The target is the tRNA (N6-threonylcarbamoyladenosine(37)-N6)-methyltransferase TrmO from Desulfarculus.

Target sequence: MEPIGVIHSGLSDTSQAPRQGREAGLLAQIEIFPPWRPGLEGLAPGRWLWVIYHFHLAGPPKLKVHPRRDPSRPLTGVFNTRSPRRPNPLALCLVRLEEVQDGLLTVRGLEAVEGTPVIDIKPYIPRLDQPGEDEA

Starting minibinder sequence: QTIRELELEFMRSFAKKMREFAKKFAKERGAKFTNYSLEGVSPELEKKFYKELQGKAAELRKKFDKKIKENQ

Co-folded model of the target and the binder:
């Protein structure tokens, strides 16, 4: 599976990860490589996007973990977590599209290091992606 | 000029500067640079590449943060 692009992040390491407020999120850019740029047609600022990217620096898979790294909690399977140590180390992140120019998507809320490969992008569609409200 | 406008200007130039830095890193070592990665290099050189990218990104962000603080 080949990357379609790369992440340019203003945060260079995990110590610079955003300190989240309710509205906080740092800007980053997704560069789409030239062969795939026609696929950006119709994207507009203000849309929400799912970004699928590769934890290219992830360690070997670990199929069971203690949630929150707490040994008092029962082991759970990796697919019931967001751990990067999974068989195919893919990440899923919801971002807000701020600008599209010359194959560069400026987005808010992407928390990946500089050089992270992007595998795919999909629109967030509320009617499809939003779970129903919980009713008591 | 608003902080949002300054952030957007920074990000537009940021990707270009990072690409130029990455291309220069590869050229200095005779490595082929394709799709923001080095081809056929040792794991040691590949790790150094990512570390250098992270260092450059931090440098550029630090300059931007200083500029924002000085303009407030």
């Amino acid at each position: 599976m080949e990357p379609i692009g790369v992440i340019h992040s203003g945060l260079s390491d995990t110590s610079q990860a955003p300190r989240q407020g309710r509205e906080a999120g740092l800007l980053a850019q997704i560069e789409i490589f030239p062969p795939w740029r026609p696929g950006l047609e119709g994207l507009a600022p203000g849309r929400w996007l799912w970004v699928i990217y590769h934890f290219h620096l992830a360690g070997p898979p670990k199929l069971k973990v203690h949630p929150r790294r707490d040994p008092s909690r029962p082991l759970t399977g990796v697919f019931n977590t967001r751990s990067p140590r999974r068989p195919n180390p893919l990440a899923l992140c919801l971002v807000r599209l701020e600008e599209v120019q010359d194959g560069l998507l400026t987005v808010r809320g992407l928390e990946a290091v500089e050089g992270t490969p992007v595998i795919d992008i999909k629109p967030y569609i509320p009617r499809l992606d939003q779970p129903g409200e919980d009713e008591a | 000029q608003t902080i949002r406008e300054l952030e957007l200007e920074f990000m537009r130039s940021f990707a270009k500067k990072m690409r130029e830095f990455a291309k220069k890193f590869a050229k200095e070592r005779g490595a082929k640079f394709t799709n923001y990665s080095l081809e056929g290099v040792s794991p040691e050189l590949e790790k150094k590449f990512y570390k250098e990218l992270q260092g450059k990104a931090a440098e550029l962000r630090k300059k931007f943060d200083k500029k924002i603080k000085e303009n407030q």

All structures and binding effects here were computed rather than measured, so read them as predictions.

## Round 1: R4I and N35E

With R4I and N35E, computed binding went down from the starting baseline. Binder Arg4 had formed a salt bridge with target Glu98, which isoleucine cannot do, and the binder's loop residue Asn35 had rested against target Phe33. The variant could not be placed reliably, leaving the cause uncertain.

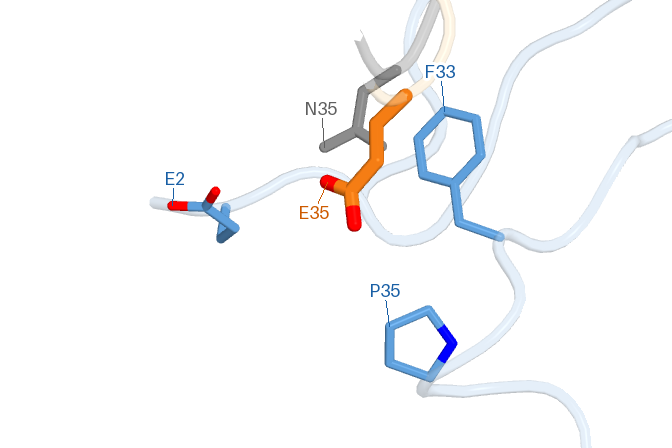
N35E near target Phe33 and Pro35, with the old side chain gray, the new one orange and target residues blue. Throughout, dashed lines are the polar contacts of just the one model drawn; a bond that most other predictions lack is treated as absent in the text.

## Round 2: N35L, Q54F and R61S

The replacements N35L, Q54F and R61S were strongly disfavored by the calculation. In the binder's second helix, Arg61 had lain against target Gly10 and Leu26, while Gln54 grazed target Val113. No dependable pose emerged, but serine probably lacked arginine's reach.

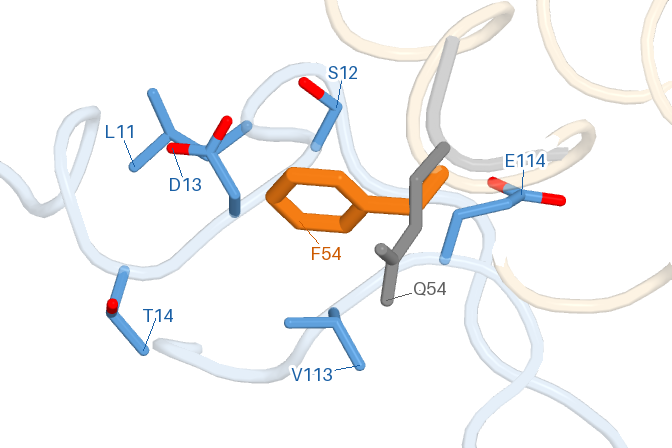
Q54F laid onto the baseline pose, near target Ser12, Val113 and Glu114.

## Round 3: R19A and A58R

Together, R19A and A58R were predicted to weaken binding greatly. Binder Arg19, in the first helix, had paired with target Glu31, whereas binder Ala58 had no consistent partner. Losing the salt bridge may have mattered, though the variant's placement was uncertain.

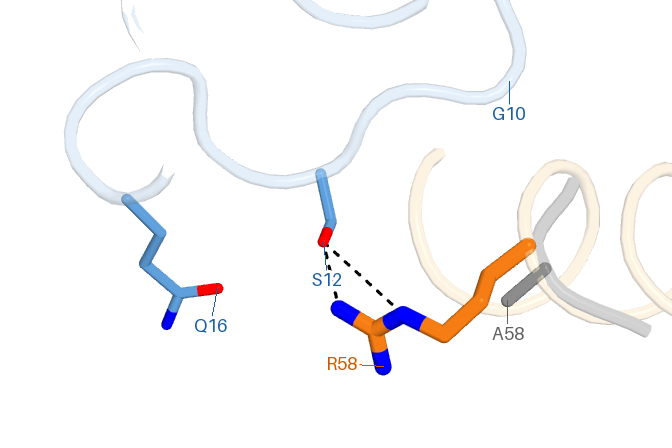
A58R near target Gly10, Ser12 and Gln16.

## Round 4: L8F, R19L and Q54Y

Combining L8F, R19L and Q54Y lowered computed binding. Binder Leu8, which had touched target Leu27, became bulkier, and position 19 again lost the charge that complemented target Glu31. Without a trustworthy pose, neither explanation could be checked.

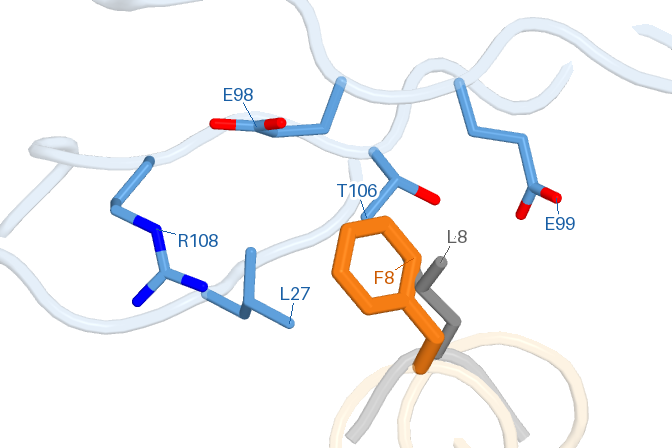
L8F near target Leu27, Thr106 and Arg108.

## Round 5: M11F, A57G and K62A

With M11F, A57G and K62A, computed binding went up sharply, and this became the baseline. Like the methionine before it, binder Phe11 lay across target Leu27, Ala28 and Gln29, although a backbone hydrogen bond to Gln29 disappeared. A rigid aromatic ring may cover that strand better than a flexible chain. Binder Gly57 only skimmed target Glu114, where alanine had sat more snugly, and position 62 stayed off the interface.

Elsewhere, binder Phe14 traded target Ser9 for Glu114, and binder Tyr50 and Lys51 reached target Leu57. Binder Tyr36 lost its hydrogen bond to target Glu114. No single replacement could be credited with the gain.

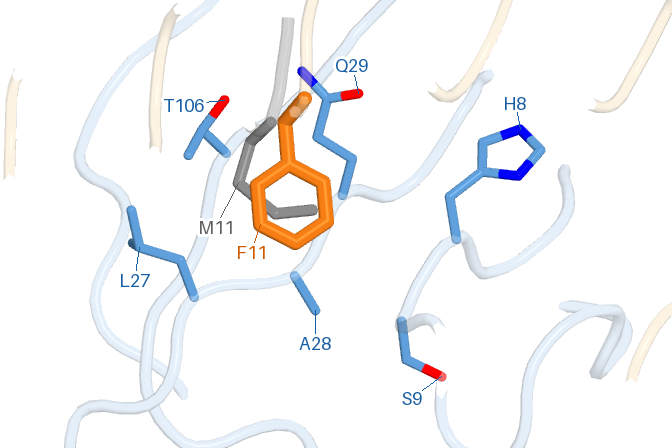
M11F beside target Leu27, Ala28 and Gln29.

## Round 6: Y50A and L53Q

The pair Y50A and L53Q sent computed binding far down. Binder Tyr50 had leaned on target His56 and Leu57, and alanine reached neither. Binder position 53 was peripheral before and after, making the missing ring the likelier cause.

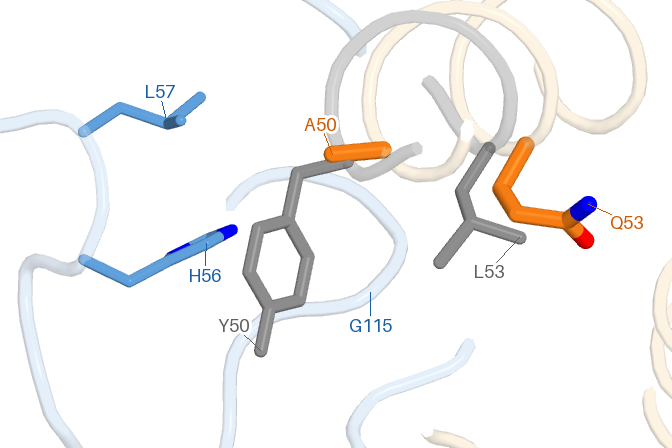
Y50A and L53Q with target His56, Leu57 and Gly115.

## Round 7: R4E, Q54F and A58L

A variant carrying R4E, Q54F and A58L was heavily disfavored. Reversing the charge at binder position 4 broke its salt bridge to target Glu98. Binder Phe54 added contacts with target Leu57 and Glu114, while Leu58 hardly engaged the target. Meanwhile, binder Phe14 lost target Glu114 and binder Tyr36 lost target Phe33, so the extra packing apparently did not offset the losses.

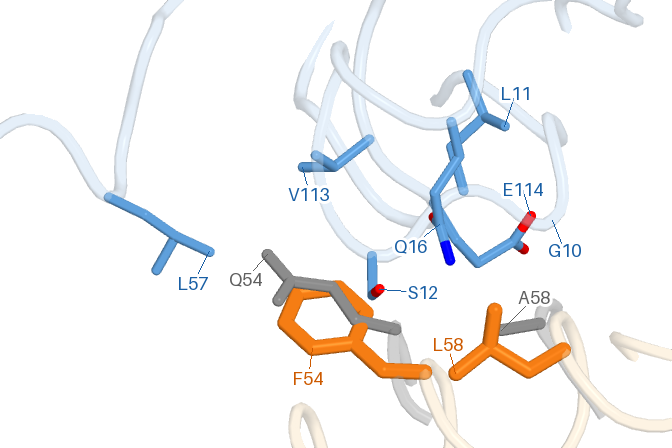
Q54F and A58L near target Ser12, Gln16, Leu57 and Val113.

## Round 8: M18I and R61A

Introducing M18I and R61A was predicted to weaken binding substantially. Binder Ile18 kept methionine's contacts with target His8 and Glu114. Binder Ala61, however, lost arginine's hydrogen bonds to the backbone of target Ser9 and Leu27, along with most of its packing. That suggests a need for a long hydrogen bond donor here.

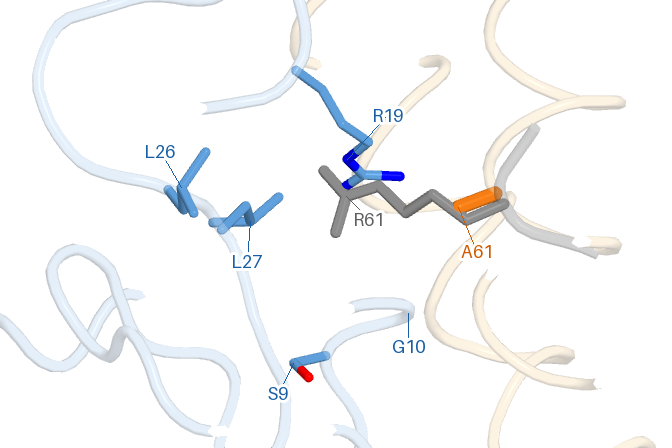
R61A near target Ser9, Gly10, Leu26 and Leu27.

## Round 9: F14K, A15G and A58I

After F14K, A15G and A58I, computed binding fell steeply. Binder Lys14 gained a salt bridge to target Glu114 but lost the ring's contact with target Gly10. Binder Gly15 lacked the methyl group that had nestled against target His8 and Leu104. Although binder Ile58 reached target Leu11 and Ser12, binder Tyr50 lost its partners. The new interactions seemingly could not replace the old packing.

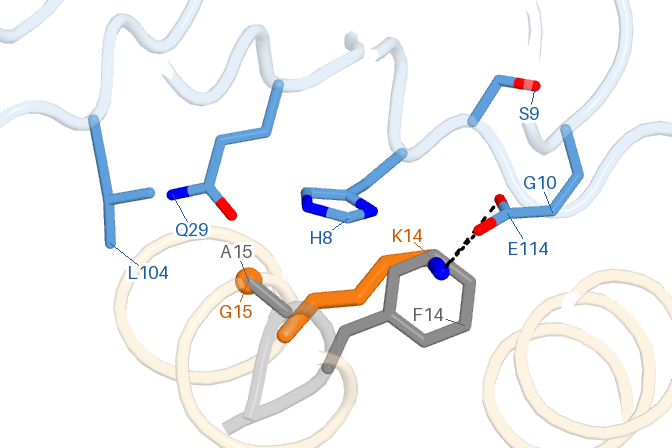
F14K and A15G with target His8, Leu104 and Glu114.

## Round 10: A15H, Q54A and R61N

The combination of A15H, Q54A and R61N was strongly disfavored by the calculation. Histidine may have crowded binder Ala15's spot beside target His8 and Leu104. The shorter binder residues at 54 and 61 may also have fallen short of target Ser12 and Ser9, respectively. The modeled placement was too uncertain to tell.

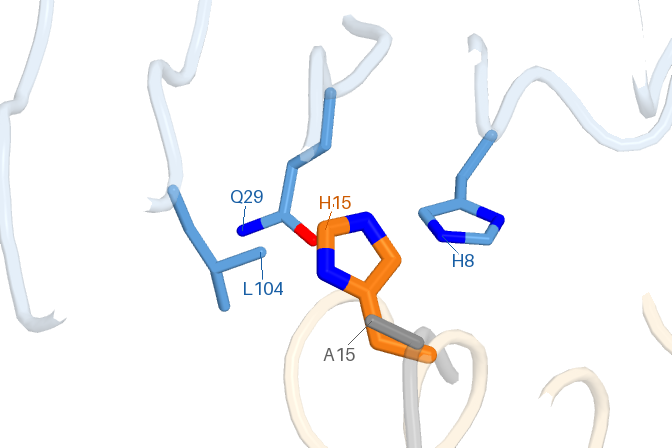
A15H overlaid on the baseline pose, near target His8, Gln29 and Leu104.

## Round 11: E46Q, E52A and K69A

The replacements E46Q, E52A and K69A were predicted to strengthen binding and joined the baseline. Each removed a charge from the binder's second helix. None of these positions consistently touched the target before or after, so the contacts did not explain the gain.

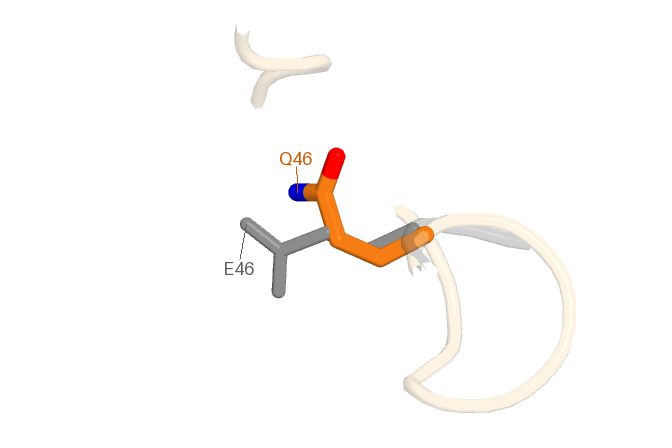
E46Q, with no target residue close enough to draw.

## Round 12: R12N, R19K and R61Y

With R12N, R19K and R61Y, computed binding dropped far below the baseline. Binder Arg12 and Arg19 had formed salt bridges with target Glu99 and Glu31, and binder Arg61 had hydrogen bonded to the backbone of target Ser9. Only the lysine preserved a positive charge, which may have been too little, but no reliable pose showed what survived.

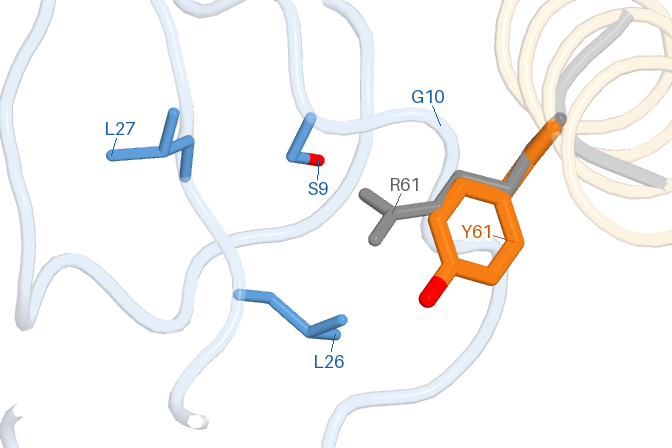
R61Y superimposed on the baseline pose, near target Ser9, Gly10 and Leu26.

## Round 13: F64L and E70A

Making F64L and E70A raised computed binding, and both were carried into the baseline. Neither position engaged the target before or after. Binder Arg61 gained a contact with target Leu11, so the effect may have been indirect.

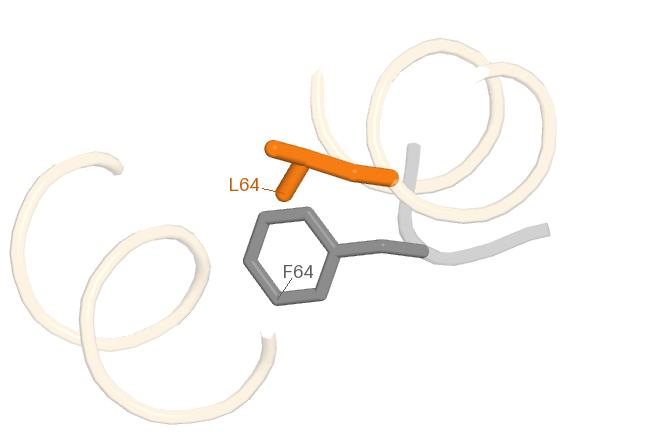
F64L, with no target residue near enough to show.

## Round 14: F11L and R19K

Pairing F11L with R19K was predicted to weaken binding. Binder Leu11 still met target Leu27 and Gln29 but missed Ala28. Binder Lys19 kept the salt bridge to target Glu31 while sitting near the like-charged target Arg37. Reduced coverage, repulsion or both could have contributed.

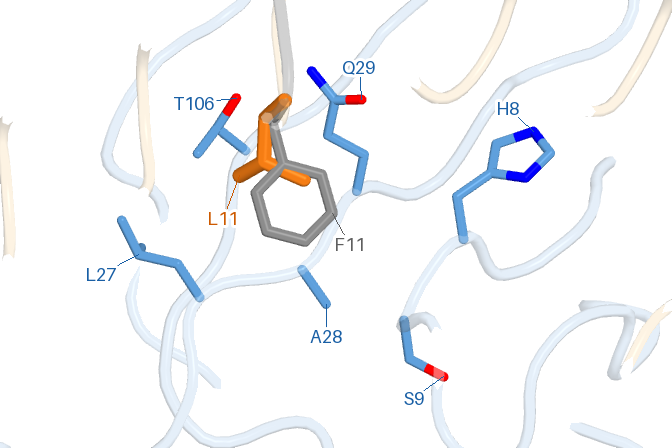
F11L beside target Leu27, Ala28 and Gln29.

## Round 15: L8Q and N35V

On adding L8Q and N35V, computed binding went down sharply. Binder Val35 stayed against target Phe33, but the polar binder Gln8 gave up leucine's hydrophobic contact with target Leu27, plausibly the main cost. Binder Arg61 also exchanged its contact with target Leu11 for a hydrogen bond to the Leu27 backbone.

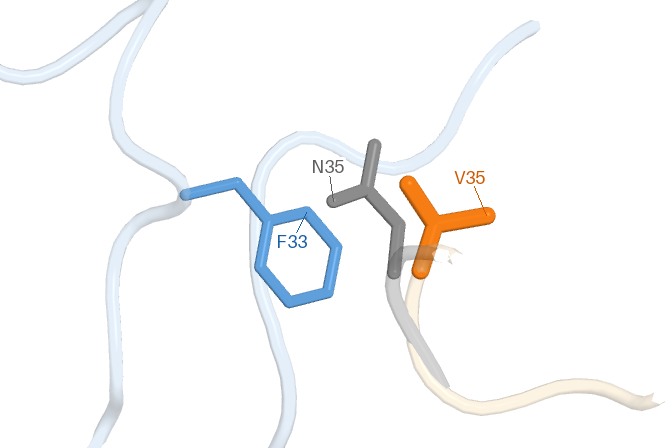
N35V beside target Phe33.

## Round 16: F11S, Y36H and Y50F

The set F11S, Y36H and Y50F was heavily disfavored by the calculation. It altered binder rings that had covered separate target patches: Phe11 at Leu27 through Gln29, Tyr36 at Val6, His8 and Phe33, and Tyr50 at His56 and Leu57. Small, polar serine was the most drastic change, but the complex was too poorly defined to assign blame.

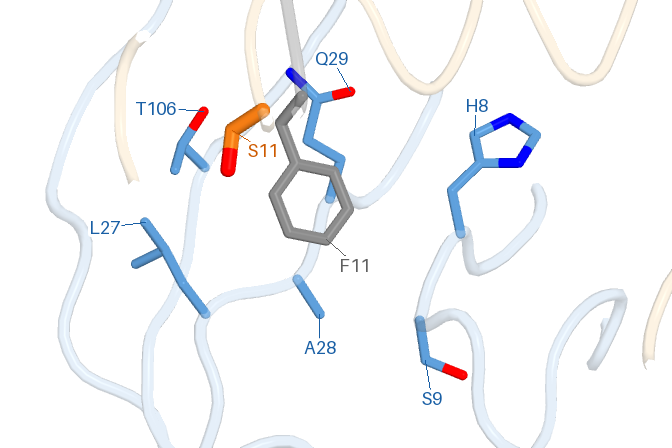
F11S near target Leu27, Ala28 and Gln29.

## Round 17: K51D and L53Y

With K51D and L53Y, computed binding went down. Binder Tyr53 gained a hydrogen bond to target Glu114, as did binder Tyr36 to target Glu31. However, binder Asp51 lost lysine's light touch on target Leu57, binder Tyr50 left target His56 and Leu57, and binder Gln54 left target Val113. Those losses may have outweighed the new bonds.

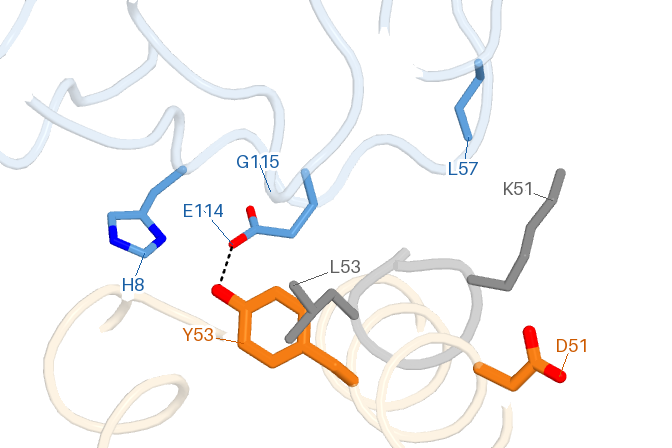
L53Y and K51D with target Leu57, Glu114 and Gly115.

## The resulting design

The best design came from round 13 and carried M11F, E46Q, E52A, A57G, K62A, F64L, K69A and E70A. Its computed binding was far above that of the start, and its interface was modeled with confidence.

Final sequence: QTIRELELEFFRSFAKKMREFAKKFAKERGAKFTNYSLEGVSPELQKKFYKALQGKGAELRAKLDKKIAANQ

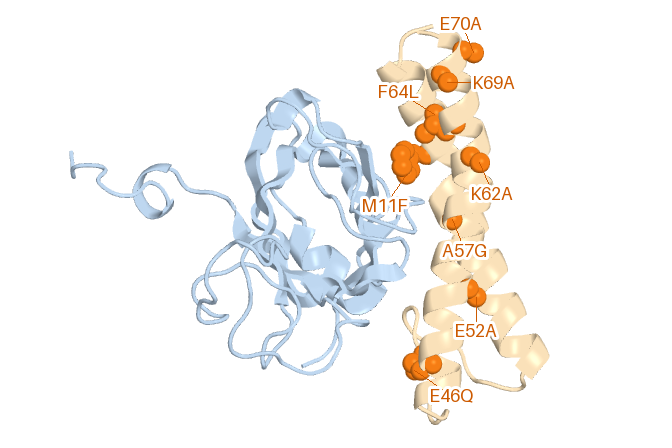
The final complex, with the target pale blue, the binder pale orange and side chains that differ from the start as orange spheres.

## What this target wants

Replacements always came in groups, so preferences at single positions are inferences. On the binder's first helix, the predictions favored a nonpolar face: Leu8 against target Leu27, aromatic Phe11 across target Leu27 through Gln29, and Phe14, small Ala15 and Met18 around target His8. Charged binder residues flanked it, with Arg4, Glu7 and Arg19 pairing with target Glu98, Arg108 and Glu31, respectively.

Beyond that helix, the favored designs kept binder Tyr36 against target Val6, His8 and Phe33, binder Tyr50 against target His56 and Leu57, and the long binder Arg61 donating a hydrogen bond to the backbone of target Ser9. They also shed charges away from the interface.

The predictions argued against shrinking the interface rings, putting polar residues in the nonpolar face, or replacing binder Arg4, Arg19 or Arg61. Variants that gained a salt bridge or hydrogen bond while giving up established packing were disfavored too.